The target is a tetratricopeptide repeat protein from Thermogemmatispora sp., possibly one domain of a longer chain; such repeats are built from paired helices that often serve as docking surfaces for other proteins. The binder is a nanobody, a single antibody domain whose three loops, CDR1 to CDR3, usually do most of the binding.

Target sequence: QIGIPQIICNILYEYGFVYLEQERFELAEKAFNEMLSFIPEGGQDLIALAQYGLARVAAAKGQLNQALSLARASAKVLELVGYRYAKEVRNWLRSICQD
Starting design: QVQLQESGGGSVQAGGSLKLSCAASGRTGELRMIGWFRQAPGQDREFVATIVGSELLLYADSVKGRFTISRDNAKNTGYLQMNSLKPEDTAVYYCAAAFAIGRGRRGVEFYWGQGTQVTVSS

Co-folded model of the target and the binder:
Amino acid sequence: QIGIPQIICNILYEYGFVYLEQERFELAEKAFNEMLSFIPEGGQDLIALAQYGLARVAAAKGQLNQALSLARASAKVLELVGYRYAKEVRNWLRSICQD
Amino acid sequence: QVQLQESGGGSVQAGGSLKLSCAASGRTGELRMIGWFRQAPGQDREFVATIVGSELLLYADSVKGRFTISRDNAKNTGYLQMNSLKPEDTAVYYCAAAFAIGRGRRGVEFYWGQGTQVTVSS
């Protein structure tokens, strides 16, 4: 049985990217930040996913330094725990670092 | 200790409306989330609608445009207005709420309501 914290985090993550795709950056940022409030104890993977979402919003807003800081923090955690999204975050981080 | 009191369920014909309520009682921190999930026989509990924080209103695609979620902070109560009901909406509806633990932003405590039956006949 999936508990409420995981369900809400998944919903917020998905909706954060929907808002980002619609260029509704303030709502996207709010969704990812609210995700941090519901993460259960030991949910470092969820924290890293929220950080990745916030990095995507920051980049879309032209805030490159903040995007890099958040994405690097996210990738580090995901690589440490062997999470399947680590490659995605690293690839995206490389894409925003190139000229 | 928090308890969620649910009300407003019942039987209606397709096309009808119902309004669910979920009132929290007991000592609580700040209300961080309130929402509804539903469970039809033989199925997993599925998301219906939620208010997260002060301004994120999120709806499952299957209810968008037909259901409206709202809340009254002074009463620690959430409401789900369900319009244009379909037989597929038949389920037990469970309120869920999250309240802040202490002063920090790291933790919340989650509570389920006891569930209320909604039956929509053809």

Residues are numbered sequentially along each chain shown, not by an antibody scheme. Structures and outcomes here are all computed, not measured, so whether any of these designs binds in reality is unknown.

In its modelled pose, the starting design sits on a largely greasy helical face of the target. From CDR3, Phe110 rests against the target's Ile4, Pro5 and Phe38, with Ala98 and Val108 also against Phe38. From CDR1, Met33 reaches Ile8 and Phe38, while Arg32 lies on Phe38 and hydrogen-bonds to Ser37. In CDR2, Val52 touches Leu12, Glu34 and Phe38, Leu56 covers Lys30 and Ala31, Leu58 meets Tyr15, and Glu55 forms a salt bridge with Lys30. The backbone of Tyr59 hydrogen-bonds to Tyr15. Framework residues Phe37, Phe47 and Trp112 add contacts with Ile7, Ile11 and Ile4. This design is the first incumbent.

The first variant carries Arg32→Met in CDR1. With this swap, binding is predicted to come out far weaker than for the incumbent, which stays in place. Arg32 had offered both a hydrogen bond to the target's Ser37 and contact with Phe38. Methionine can still be greasy but has no charge and cannot replace that hydrogen bond, a likely part of the loss. The model doesn't settle on a placement for the variant, so its new contacts can't be read.

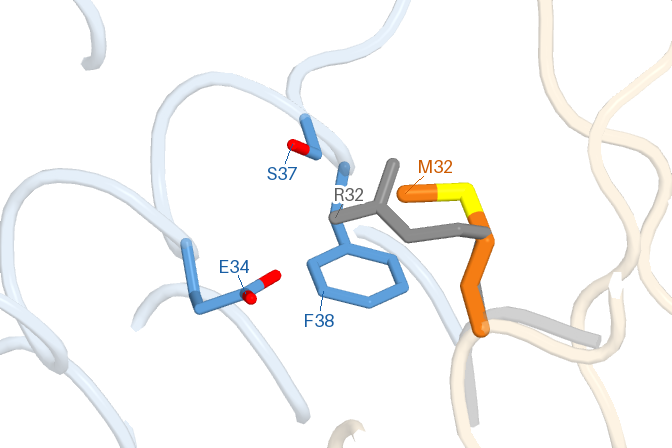
Close-up of Arg32→Met, with the old side chain in gray, the new one in orange and the target's Glu34, Ser37 and Phe38 in blue, the variant laid onto the earlier design's pose. The close-ups each come from a single predicted structure, whose polar contacts are dashed; a bond that most other predictions lack is treated as absent in the text.

Next is Leu56→Lys + Phe110→Thr, one swap in CDR2 and one in CDR3. Against the incumbent, the predicted binding advantage goes to the incumbent, by a plain margin. Leu56 had covered the target's Lys30 and Ala31, and Phe110 had lain against Ile4, Pro5 and Phe38. Again the variant has no reliable placement. A plausible reading is that lysine brings a second positive charge near Lys30 while threonine gives up an aromatic ring on a greasy patch, but the pair can't be separated.

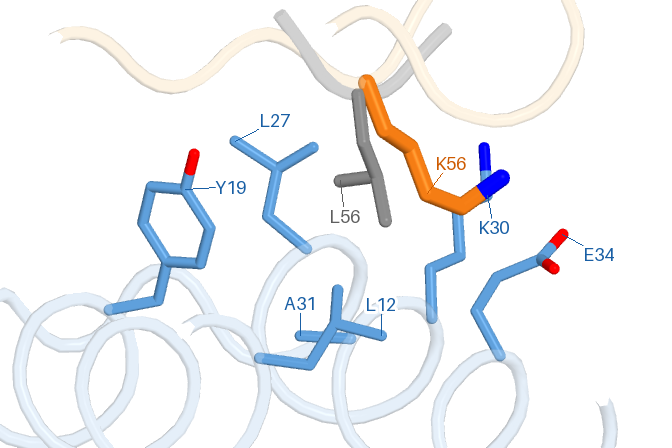
Close-up of Leu56→Lys, laid onto the earlier design's pose, with the target's Leu12, Tyr19, Leu27, Lys30, Ala31 and Glu34.

The following variant joins Leu56→Tyr + Leu58→Pro, both in CDR2. The double substitution is predicted to reduce affinity for the target, plainly, and the incumbent stays. Tyr56 gives up Lys30 and Ala31 and merely grazes Tyr15. Pro58 keeps Tyr15 and adds Ile11, so the visible loss is at position 56. Proline also restricts the backbone, which may contribute; the two effects remain entangled.

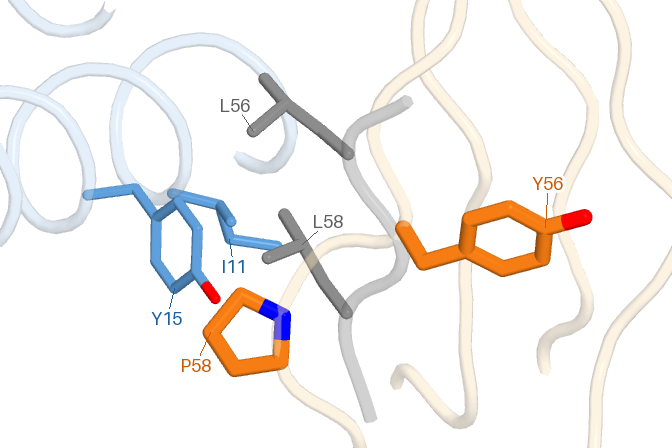
Close-up of Leu56→Tyr and Leu58→Pro, with the old binder laid onto the new pose and the target's Ile11 and Tyr15 drawn.

Now Leu58→Val + Arg105→Lys, in CDR2 and CDR3. Seemingly, this variant's predicted affinity is about the same as the incumbent's, and it isn't carried forward. Val58 still meets Tyr15 and gains Ile11, while neighboring Val52 loses Leu12. Arg105 had only brushed Ser37, and Lys105 has no steady contact at all. Both swaps are conservative, one greasy for greasy and one positive for positive, which fits the small effect.

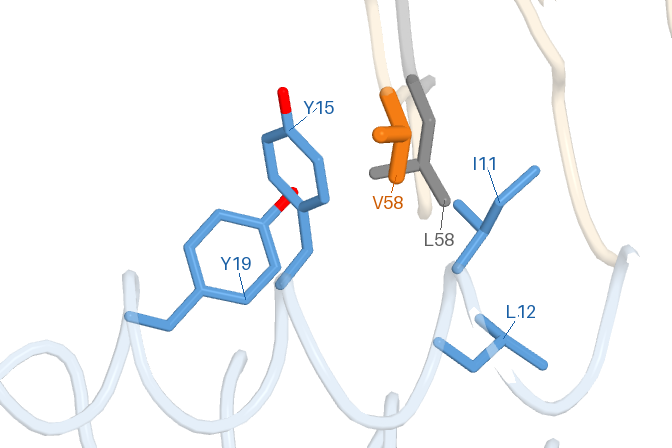
Close-up of Leu58→Val, with the target's Ile11, Leu12, Tyr15 and Tyr19.

Arg105→Thr comes alone. It is predicted to render the binder neither more nor less potent, and the incumbent stays. The backbone of Thr105 now hydrogen-bonds to Ser37, and Leu58 picks up Leu12, but Arg32 loses its contact with Phe38. These gains and losses may offset one another. With lysine also tolerated here, alongside Val58, a long positive side chain at 105 looks dispensable.

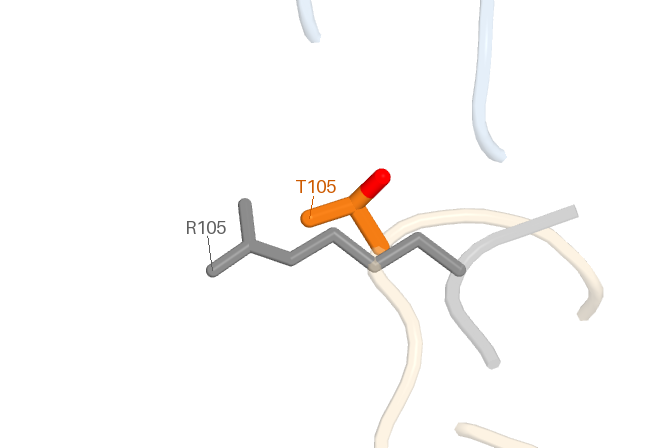
Close-up of Arg105→Thr, where no target residue is close enough to be drawn.

The next variant is Leu57→Tyr, in the middle of CDR2. With this swap, binding is predicted to come out stronger than for the incumbent, so Tyr57 is carried forward. The contacts don't explain it: leucine only skims the target's Tyr19, and tyrosine does the same. Tyrosine is larger and more polar, but nothing in the modelled interface shows how that helps.

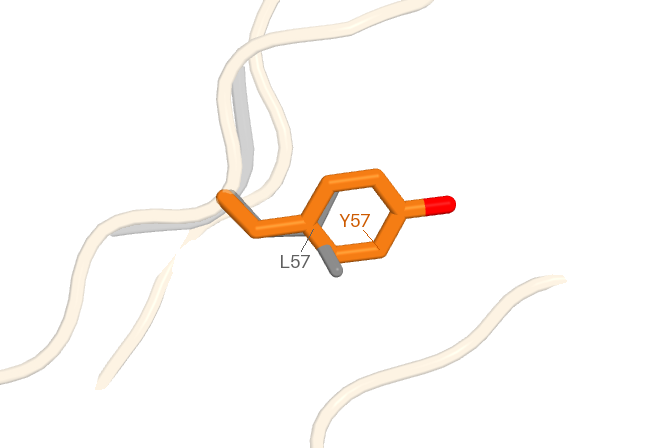
Close-up of Leu57→Tyr, where no target residue is close enough to be drawn.

On the Tyr57 background comes Leu56→Arg. Variant against incumbent, the predicted binding advantage falls heavily to the incumbent. Arg56 does find partners, forming a salt bridge with the target's Glu34 and lying against Leu12 and Tyr15. Yet the whole pose shifts: Lys30 and Ala31 lose their cover from position 56, and the salt bridge between Glu55 and Lys30 disappears. Placing a positive side chain near Lys30 is probably unfavorable, and the new salt bridge does not make up for what is lost.

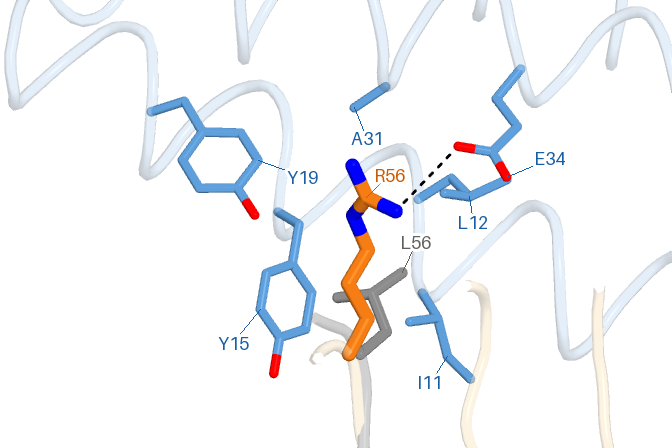
Close-up of Leu56→Arg, with the old binder laid onto the new pose and the target's Ile11, Leu12, Tyr15, Tyr19, Ala31 and Glu34 drawn.

Glu55→Asp + Val108→Ser follows, in CDR2 and CDR3. The pair is predicted to enhance affinity for the target, by a plain margin, and both swaps are carried forward. Asp55 is one carbon shorter than glutamate but keeps the negative charge and the salt bridge with Lys30, though it gives up contact with Leu27. Ser108 only brushes Ser37 and Phe38, where valine had rested firmly on Phe38. Elsewhere Trp112 gains Ile7 and Leu56 loses Glu34. These contacts don't account for the improvement, nor show which swap matters.

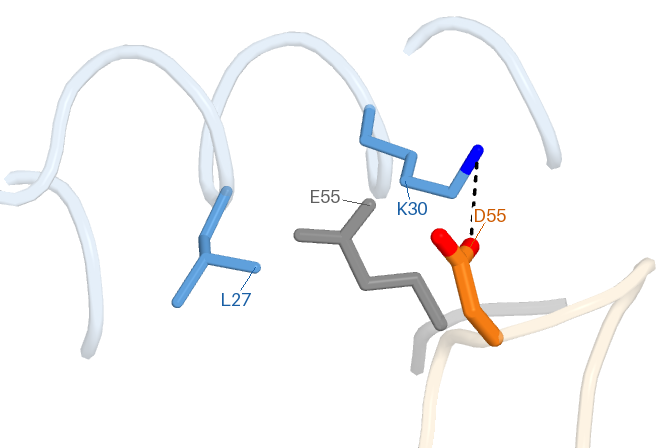
Close-up of Glu55→Asp, with the target's Leu27 and Lys30.

Leu56→Lys returns, this time as Leu56→Lys + Phe110→Trp. Seemingly, the variant's predicted affinity is far lower than the incumbent's. As with the earlier lysine pair, the model gives no trustworthy placement, so the new contacts stay unknown. The swaps replace a greasy side chain near Lys30 with a positive one, and Phe110, which touches Ile4, Pro5 and Phe38, with a bulkier aromatic. Either could be to blame.

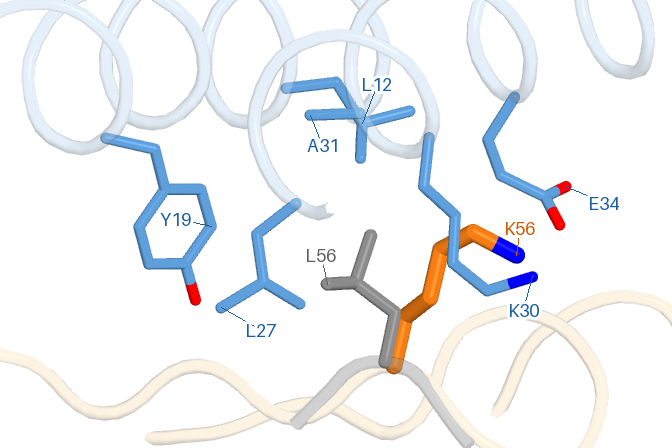
Close-up of Leu56→Lys, laid onto the earlier design's pose, with the target's Leu12, Tyr19, Leu27, Lys30, Ala31 and Glu34.

Gly53→Trp, in CDR2, is next. It is predicted to render the binder much less potent, and the incumbent stays. Glycine has no side chain and skims Glu34; tryptophan, the largest residue, touches Glu34 no more than that. Meanwhile Val52 loses Leu12 and Asp55 loses its salt bridge with Lys30. The likely reason is bulk that disturbs its neighbors without earning a contact of its own.

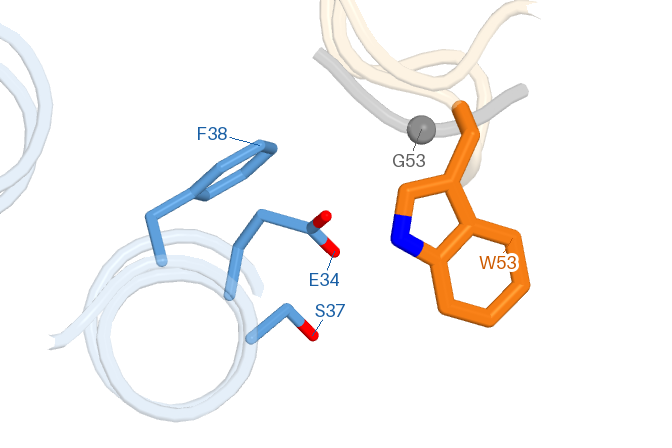
Close-up of Gly53→Trp, with the target's Glu34, Ser37 and Phe38.

Another CDR2 pair is Val52→Ala + Leu58→Phe. With these swaps, binding is predicted to come out weaker than for the incumbent. Val52 had touched Ile8, Leu12, Glu34 and Phe38, but the smaller Ala52 just grazes Leu12 and Phe38. Phe58 gains Ile11 and Leu12, keeps Tyr15 and loses Tyr19. The binder's Lys64 gains a hydrogen bond to Tyr15, while the one from the backbone of Tyr59 is lost. Less greasy surface at 52 is a reasonable suspect, though Phe58 may share the cost.

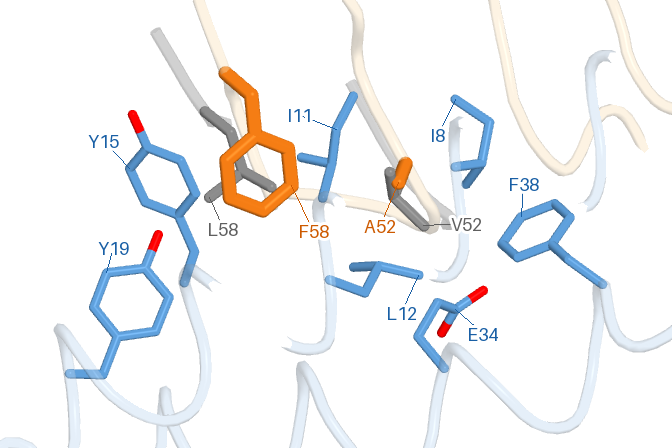
Close-up of Leu58→Phe and Val52→Ala, with the target's Ile8, Ile11, Leu12, Tyr15, Tyr19, Glu34 and Phe38.

Leu58→Tyr + Tyr59→Phe comes next. Against the incumbent, the predicted binding advantage is the incumbent's, by a large margin. Tyr58 touches Ile11 and Tyr15, much as other side chains do here, but Phe59 only skims Tyr15, and the backbone hydrogen bond from position 59 is gone. Nearby, Phe37 loses Ile11 and Phe47 loses Tyr15. Since phenylalanine still has the same backbone groups, the lost bond suggests that this stretch sits differently; which swap causes that is unclear.

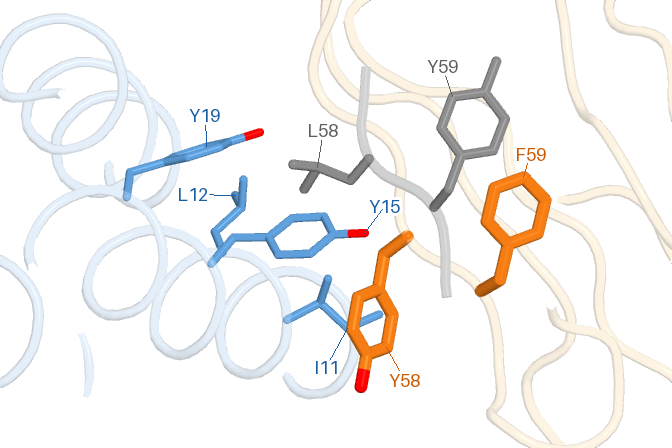
Close-up of Leu58→Tyr and Tyr59→Phe, with the target's Ile11, Leu12, Tyr15 and Tyr19.

Phe110→Val now appears on its own. The substitution is predicted to reduce affinity for the target strongly. Val110 still reaches Ile4 and Pro5 but no longer Phe38. Valine is greasy but small and without a ring, so greasiness alone seems insufficient here; size and aromatic character probably matter too.

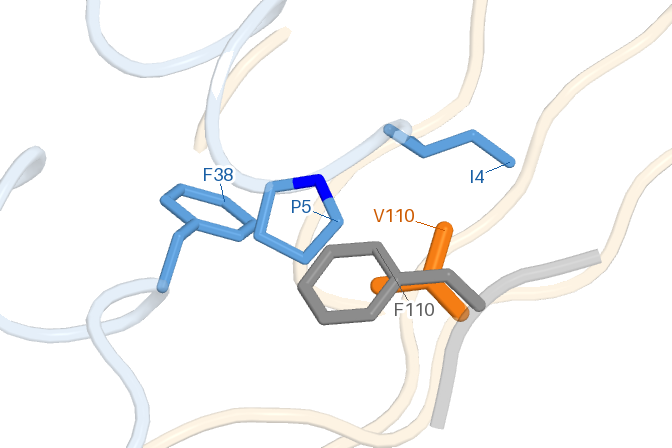
Close-up of Phe110→Val, with the target's Ile4, Pro5 and Phe38.

The next pair is Leu58→Gly + Tyr111→His. Seemingly, its predicted affinity is far lower than the incumbent's. Gly58 has no side chain and only skims Ile11 and Tyr15, where Leu58 had rested on Tyr15 and Tyr19. His111 grazes Ile4 just as Tyr111 did. Phe37, Phe47 and Trp112 each lose a contact, while Arg32 gains Ser37 and Leu56 gains Glu34. The missing side chain at 58 is the clearest deficit, but a contribution from His111 can't be excluded.

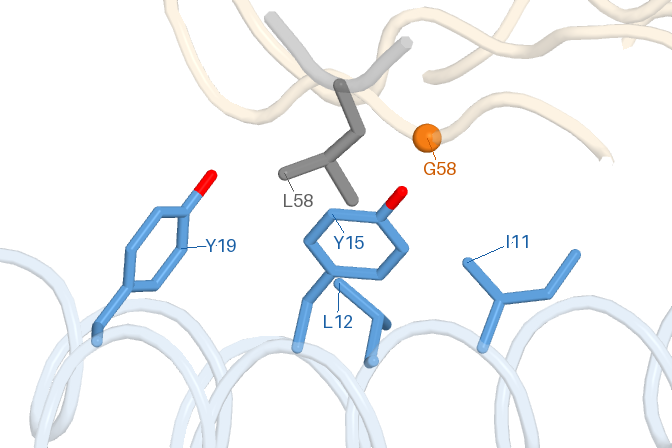
Close-up of Leu58→Gly, with the target's Ile11, Leu12, Tyr15 and Tyr19.

Leu58→Ile + Phe110→Tyr touches the same two regions. The pair is predicted to render the binder more potent, plainly so, and both swaps are carried forward. Ile58 stays greasy and of similar size, trading Tyr19 for Ile11 while holding Tyr15. Tyr110 keeps the ring and all three partners, Ile4, Pro5 and Phe38. Ala98 loses Phe38. The swaps preserve the character of both positions, but the contacts don't reveal where the gain arises.

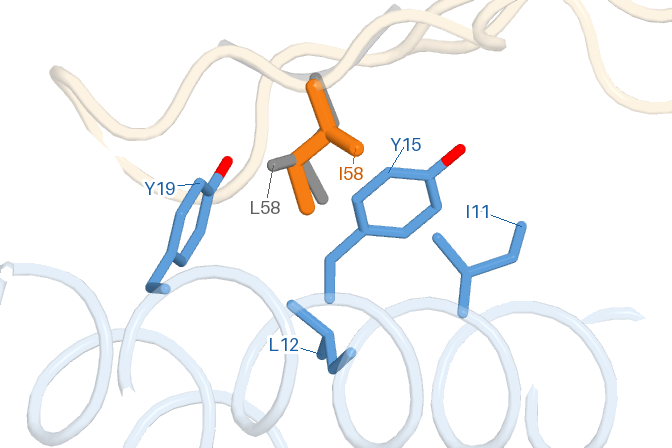
Close-up of Leu58→Ile, with the target's Ile11, Leu12, Tyr15 and Tyr19.

Leu56→Tyr is then tried alone. With it, binding is predicted to come out weaker than for the incumbent. Locally it looks generous: Tyr56 touches Leu12, Leu27, Lys30 and Ala31, and its side chain hydrogen-bonds to the backbone of Leu27 and Ala31. But Arg32 loses Phe38, Val52 loses Leu12, and Asp55 loses its salt bridge with Lys30. The bulkier side chain may win its own contacts at its neighbors' expense.

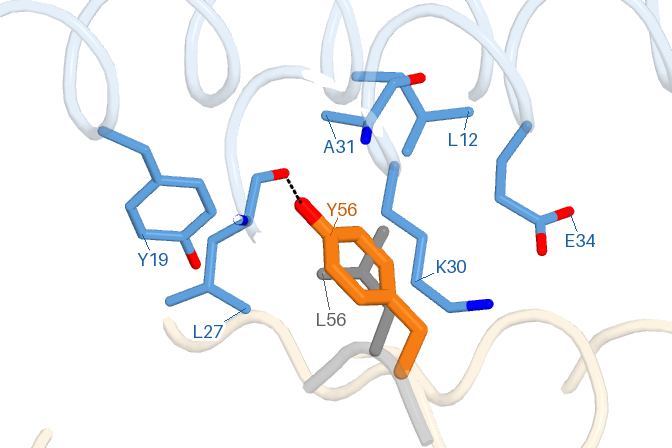
Close-up of Leu56→Tyr, with the target's Leu12, Tyr19, Leu27, Lys30, Ala31 and Glu34.

Val52→Leu + Tyr110→Asn is the last variant. Compared with the incumbent, the predicted binding advantage goes plainly to the incumbent. Leu52 keeps Ile8, Leu12 and Phe38 but loses Glu34. Asn110 keeps Ile4 and Pro5 but loses Phe38, and the side chain of Arg106 gains a hydrogen bond to the backbone of Leu36. Replacing an aromatic ring with a small polar group on a greasy patch is the likelier cost, though the pair leaves this open.

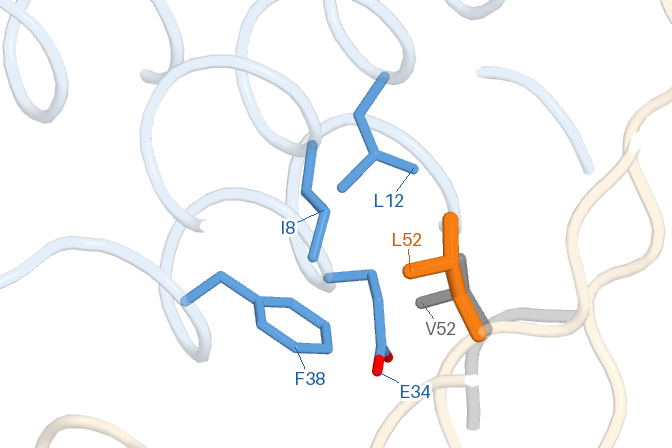
Close-up of Val52→Leu, with the target's Ile8, Leu12, Glu34 and Phe38.

The overall best is therefore the design carrying Leu57→Tyr, Glu55→Asp, Val108→Ser, Leu58→Ile and Phe110→Tyr, predicted to bind far better than the starting design. In its confidently modelled interface, the backbone of Tyr57 also hydrogen-bonds to the target's Tyr19.

Final design: QVQLQESGGGSVQAGGSLKLSCAASGRTGELRMIGWFRQAPGQDREFVATIVGSDLYIYADSVKGRFTISRDNAKNTGYLQMNSLKPEDTAVYYCAAAFAIGRGRRGSEYYWGQGTQVTVSS

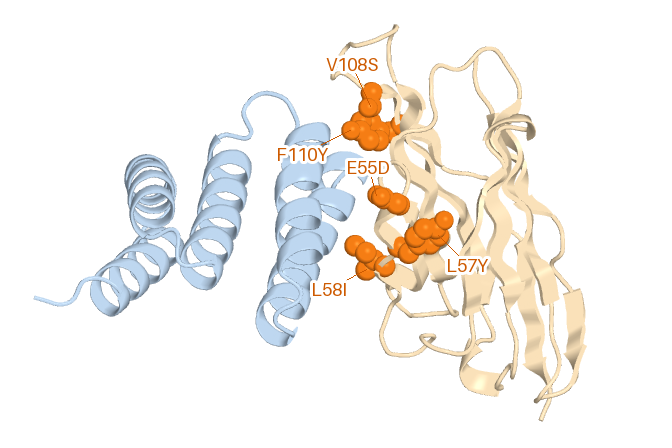
The whole final complex, with the target in pale blue, the binder in pale orange and the side chains that differ from the start as orange spheres.

What this target wants, as far as the predictions go, is a greasy surface with one well-placed charge. At 110, they favor an aromatic ring the size of phenylalanine or tyrosine against Ile4, Pro5 and Phe38. Valine alone is costly, while threonine, asparagine and the larger tryptophan fare poorly in pairs. At 56, leucine over Lys30 and Ala31 is favored: arginine and tyrosine each lose ground alone, and lysine does so in both its pairs. At 58, a mid-sized aliphatic side chain near Ile11 and Tyr15 seems best, with isoleucine in an improved pair and valine in a neutral one; glycine, proline, phenylalanine and tyrosine all appear in weaker pairs.

Position 55 should carry a negative charge facing Lys30. Aspartate serves in the best design, and the variants that visibly lose this salt bridge are all predicted weaker, though keeping it doesn't guarantee success. Valine at 52 is worth keeping, with the caveat that alanine and leucine were tried only in pairs. Glycine at 53 should stay small, and arginine at 32 should stay, even though its hydrogen bond to Ser37 is absent from the final model. Tyrosine at 57 is favored for reasons the contacts don't show, serine at 108 is acceptable at least beside Asp55, and position 105 is tolerant.

The broader caution is to avoid extra positive charge near Lys30, and bulk in CDR2 that displaces its neighbors. A new hydrogen bond or salt bridge is a poor trade, in these predictions, when it disturbs the contacts around it.